# Mutations in an antibody Fv against a DUF2218 protein

The target is a DUF2218 domain-containing protein from Pseudomonadaceae.

Target sequence: MTIDLARAVHIVEKAFLPLHGEVREDPSDASFSFAVTDGSQVLASVAHVARSQYSHAGHLAALIERTRLELAHDGHLLEPWSMPG

Starting Fv, numbered sequentially along each chain: VH: QVQLQQSGPRLVRPSQTLSLTCAISGDSVSKLFITWSWIRQSPSRGLEWLGRTFYALRWFNDYAVSVKSRITVNPDTSRNQFTLQLNSVTPEDTALYYCARQSGGYDDENDGAFQYWGQGTLVTVSS VL: QSALTQPASVSGSPGQSITISCTGTSSDVDSSTEVNWYQQHPDKAPKVLLYETSKRASGVSSRFSGSKSGNTASLTISGLQAEDQADYHCSSYTVADGYVFGGGTKLTVL

All structures and effects on binding are computed predictions, not measurements.

## Step 1. Heavy-chain L32

Mutating L to E at heavy-chain position 32 makes predicted binding much weaker. In the template, the best design so far, this CDR-H1 leucine rests against R66 on a target helix. The mutant cannot be placed reliably on the target. Although glutamate could in principle pair with arginine, the nonpolar contact may matter more here.

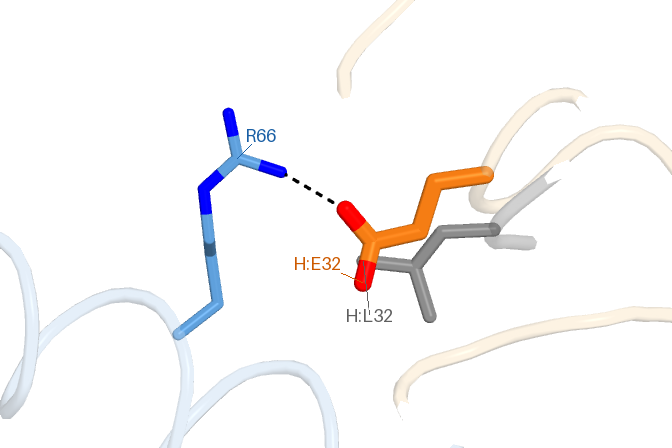
L to E at heavy-chain position 32 beside target R66, with the old side chain gray, the new one orange and target residues blue. Each close-up shows one of several predicted models, with close polar atoms joined by dashes; the description keeps to bonds found in a majority of the models.

## Step 2. Heavy-chain G104

Predicted binding is much weaker with G to L at heavy-chain position 104. The backbone of this CDR-H3 glycine hydrogen-bonds to target Q53 and H59, whereas the mutant has no dependable binding geometry. Leucine may crowd the site or disfavor a loop shape open to glycine.

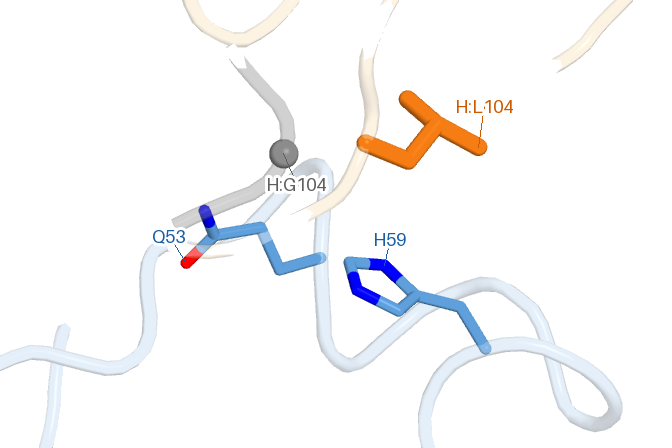
G to L at heavy-chain position 104, with target Q53 and H59.

## Step 3. Light-chain S32

Changing S to I at light-chain position 32 gives far weaker predicted binding. The serine, in CDR-L1, only grazes target loop residues S28 and D29. The mutant's placement is uncertain, but a branched hydrophobic group plausibly fits poorly beside this polar loop.

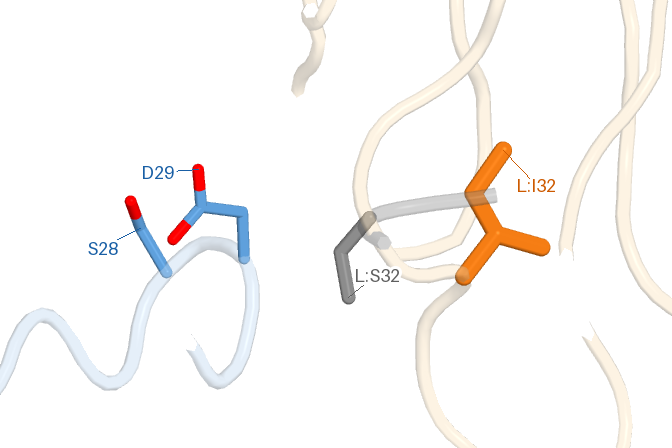
S to I at light-chain position 32, overlaid on the template's pose, with target S28 and D29.

## Step 4. Light-chain S32

With S to Y at light-chain position 32, predicted binding is again much weaker. The serine's glancing contact with target S28 and D29 gives way to an unresolved complex. Tyrosine keeps a hydroxyl but, like isoleucine, adds bulk, suggesting that space is limited.

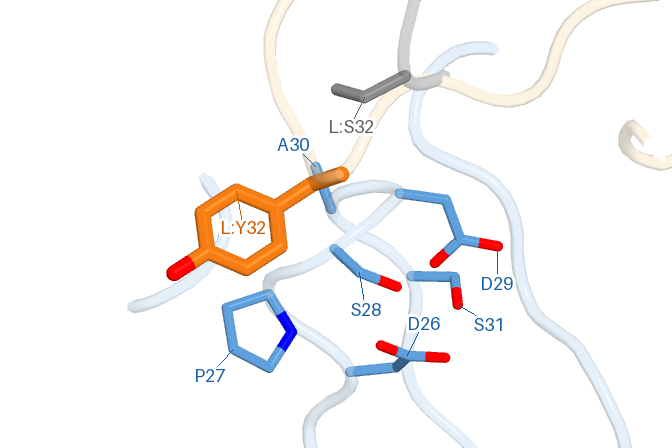
S to Y at light-chain position 32, overlaid on the template's pose, with target D26 through S31.

## Step 5. Heavy-chain Y106

The mutation Y to Q at heavy-chain position 106 leaves predicted binding about the same and is not kept. The CDR-H3 tyrosine lies against target V46, L63 and R66 and hydrogen-bonds to T67 and E70. Glutamine makes no lasting contact, and heavy-chain G104 loses its backbone bonds to target Q53 and H59. The contacts do not explain why these losses cost so little.

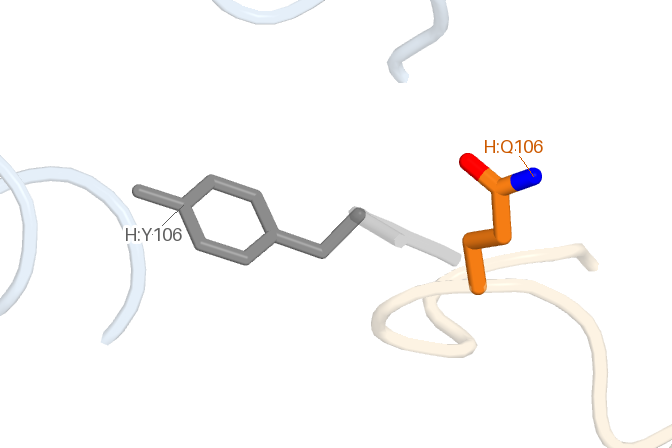
Y to Q at heavy-chain position 106, with the template overlaid on the new pose and no target residue near enough to draw.

## Step 6. Heavy-chain L32

Predicted binding becomes much weaker on mutating L to V at heavy-chain position 32. Leucine's packing against target R66 is replaced by no trustworthy arrangement. Valine is nonpolar but shorter and branched nearer the backbone, so this result and the glutamate result together suggest that leucine's shape matters along with its hydrophobicity.

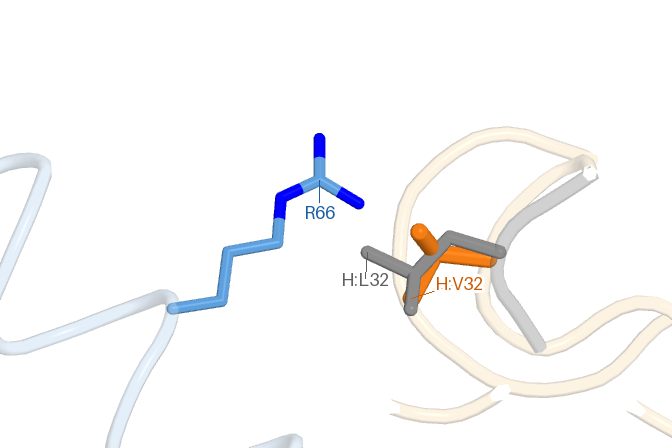
L to V at heavy-chain position 32, with target R66.

## Step 7. Light-chain T33

After T to N at light-chain position 33, predicted binding is essentially unchanged, and the template stays as it is. The CDR-L1 threonine both packs against target R51 and hydrogen-bonds to it. Asparagine keeps only the hydrogen bonding, which may be enough here.

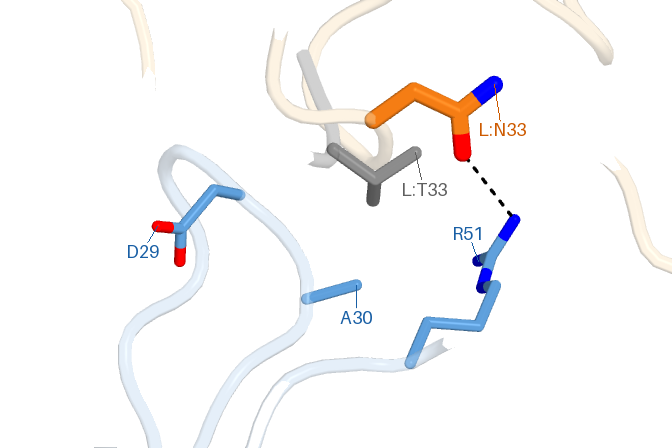
T to N at light-chain position 33, with target D29, A30 and R51.

## Step 8. Light-chain V95

Mutating V to K at light-chain position 95 leaves predicted binding far weaker. This CDR-L3 valine sits against target T2 and R51, and no reliable complex emerges with lysine. A long, positive side chain may both spoil the fit and repel the arginine.

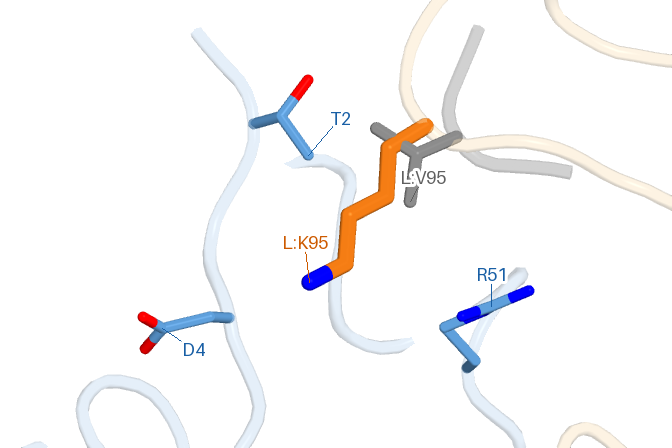
V to K at light-chain position 95, with target T2, D4 and R51.

## Step 9. Heavy-chain G105

Predicted binding is stronger with G to D at heavy-chain position 105, and this mutant becomes the template. The CDR-H3 glycine only brushes target Q53, and aspartate has no steady partner on the target.

The changes lie elsewhere. Heavy-chain Y106 gains packing against target Q53 and a hydrogen bond to H59. Heavy-chain G104 gives up its backbone bonds to those same residues, and heavy-chain F54 loses contact with target H59. Aspartate may therefore act indirectly, favoring a loop shape that seats the tyrosine better.

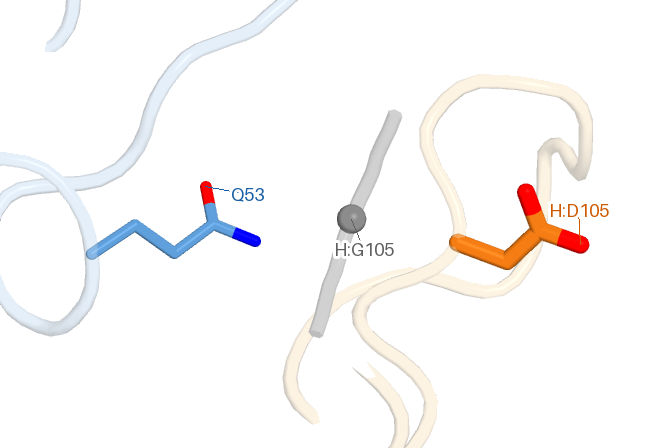
G to D at heavy-chain position 105, with target Q53.

## Step 10. Heavy-chain D111

On the new template, D to F at heavy-chain position 111 gives weaker predicted binding. The CDR-H3 aspartate hydrogen-bonds to target Q53, while phenylalanine finds no stable contact. Light-chain S32 trades a backbone bond with target A30 for packing against D29. Light-chain E52 loses contact with target H48, as does light-chain K68 with the target's S28 backbone. Replacing the polar link with a bulky ring seems to shift how the light chain sits.

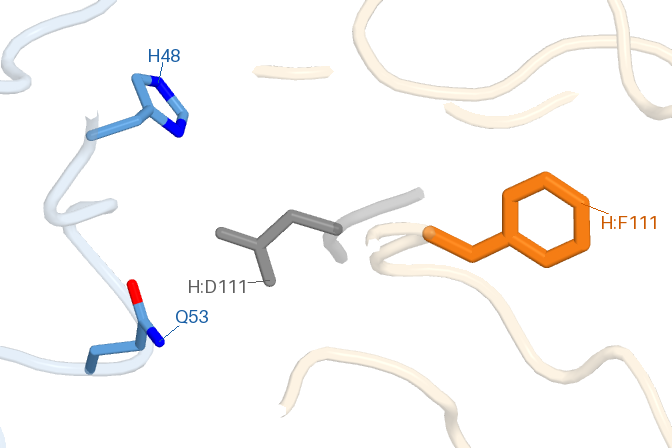
D to F at heavy-chain position 111, with target H48 and Q53.

## Step 11. Heavy-chain D108

Changing D to E at heavy-chain position 108 makes predicted binding weaker. Neither residue holds a contact with the target from this CDR-H3 position, and heavy-chain F54 regains its packing against target H59. The contacts offer no clear cause, though the longer side chain might disturb the loop.

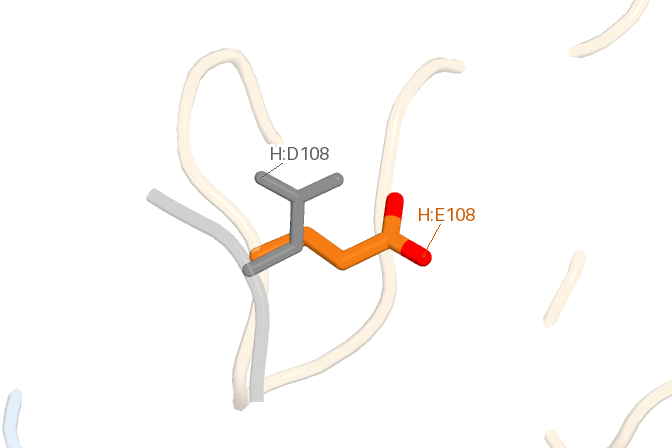
D to E at heavy-chain position 108, with no target residue near enough to draw.

## Step 12. Heavy-chain F54

Much weaker predicted binding follows F to S at heavy-chain position 54. In the template this CDR-H2 ring lies against target H56, while the mutant has no well-defined placement. Serine is probably too small and polar to replace an aromatic surface against histidine.

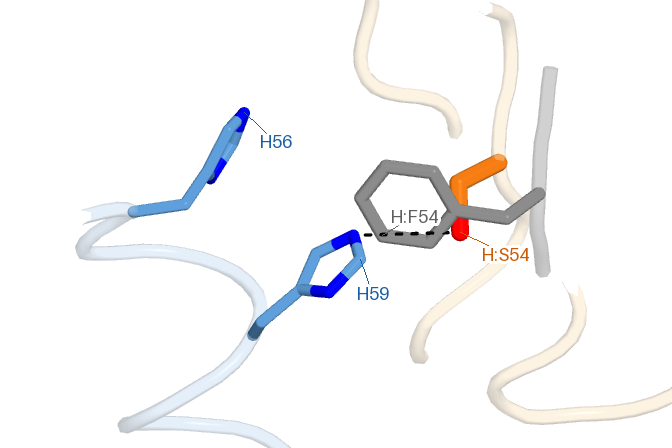
F to S at heavy-chain position 54, with target H56 and H59.

## Step 13. Heavy-chain F33

With F to N at heavy-chain position 33, predicted binding is far weaker. The CDR-H1 phenylalanine covers target H59, A62, L63 and R66 along a helix face. The mutant cannot be positioned with confidence, consistent with the loss of a hydrophobic anchor that a small amide cannot supply.

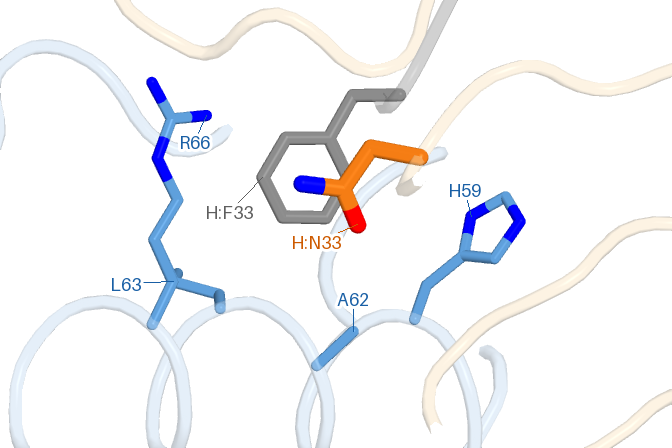
F to N at heavy-chain position 33, with target H59, A62, L63 and R66.

## Step 14. Heavy-chain F60

Predicted binding is much weaker after F to N at heavy-chain position 60. This CDR-H2 ring spans target H56 and G58, whereas asparagine reaches only H56. Light-chain S32 also loses its backbone bond with target A30. A broad ring likely suits the surface left open by the target's glycine.

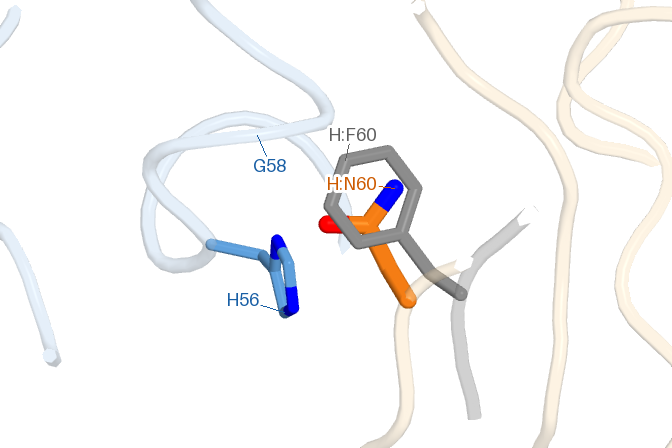
F to N at heavy-chain position 60, with target H56 and G58.

## Step 15. Light-chain T33

Made alongside heavy-chain D105, T to N at light-chain position 33 gives stronger predicted binding and joins the template. Here threonine packs against target R51 without the hydrogen bond seen in step 7, and asparagine only skims target D29, A30 and R51. Backbone hydrogen bonds are lost from light-chain D28 and Y93 to target R51, and from light-chain S32 to target A30.

These losses do not account for the gain. The same mutation was neutral before step 9, so its value appears to depend on the change in CDR-H3.

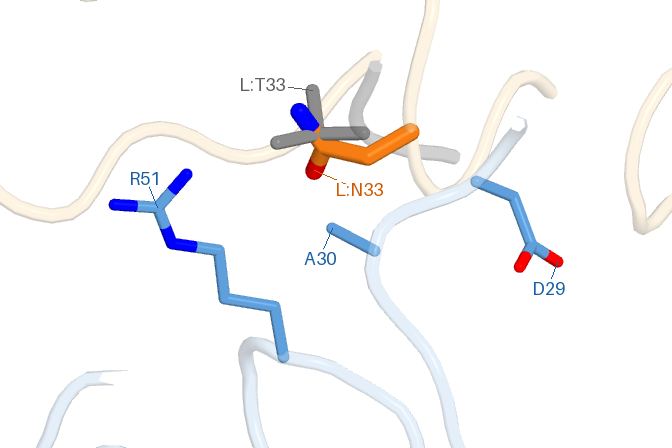
T to N at light-chain position 33, with target D29, A30 and R51.

## Step 16. Heavy-chain Y106

Mutating Y to R at heavy-chain position 106 makes predicted binding much weaker. The tyrosine now rests against target V46, V49, Q53 and L63 and hydrogen-bonds to Q53 and H59. Arginine instead forms a salt bridge with target E70 and lies against the like-charged R66. Heavy-chain D105 gains a salt bridge to target R66, and heavy-chain F54 touches target H59 again.

Since glutamine was tolerated in step 5, losing the ring may not be the whole cause. Charge repulsion may contribute, or the tyrosine may matter more in its new seat.

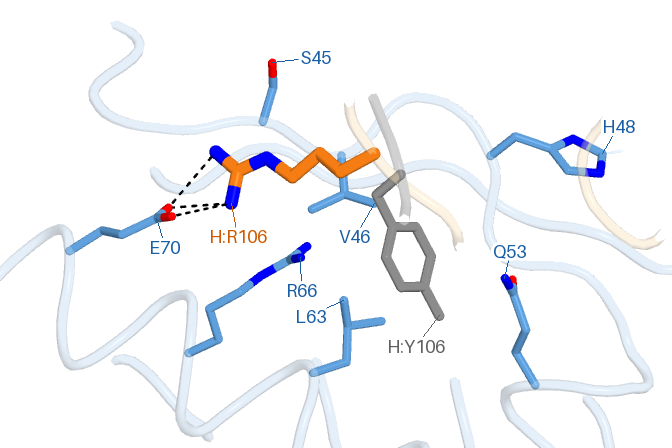
Y to R at heavy-chain position 106, with target residues including V46, Q53, L63, R66 and E70.

## The final design and what the target favors

The best design carries G to D at heavy-chain position 105 and T to N at light-chain position 33. Its predicted binding is much stronger than that of the starting Fv, and its interface is modelled with moderate confidence.

Final Fv: VH: QVQLQQSGPRLVRPSQTLSLTCAISGDSVSKLFITWSWIRQSPSRGLEWLGRTFYALRWFNDYAVSVKSRITVNPDTSRNQFTLQLNSVTPEDTALYYCARQSGDYDDENDGAFQYWGQGTLVTVSS VL: QSALTQPASVSGSPGQSITISCTGTSSDVDSSNEVNWYQQHPDKAPKVLLYETSKRASGVSSRFSGSKSGNTASLTISGLQAEDQADYHCSSYTVADGYVFGGGTKLTVL

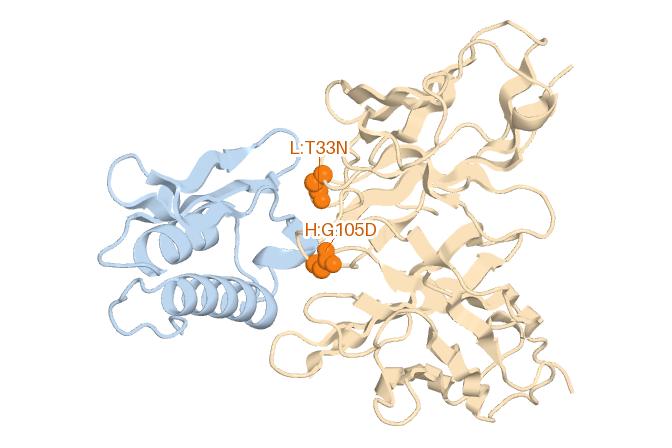
The final complex, with the target pale blue, the binder pale orange and the mutated side chains as orange spheres.

The predictions favor large nonpolar side chains against the target surface from H56 to R66: leucine at heavy-chain position 32 and phenylalanine at 33, 54 and 60. Heavy-chain L57 also packs there but is untested. In CDR-H3 they favor aspartate at 105, 108 and 111, and tyrosine over arginine at 106, where it combines packing with hydrogen bonds to target Q53 and H59.

On the light chain, they favor a small serine at 32, a compact valine at 95 and, once heavy-chain D105 is present, asparagine at 33. Light-chain E34, Y93 and Y99 surround target S52, while light-chain E52 and K68 reach target H48 and S28 respectively, though no mutation tests their importance.

The predictions disfavor small polar replacements for the phenylalanines, bulk at heavy-chain position 104 or beside target S28 and D29, and positive side chains near target R51 or R66. Both retained residues make little direct contact, which suggests keeping the nonpolar anchors and adjusting the loop positions around the interface.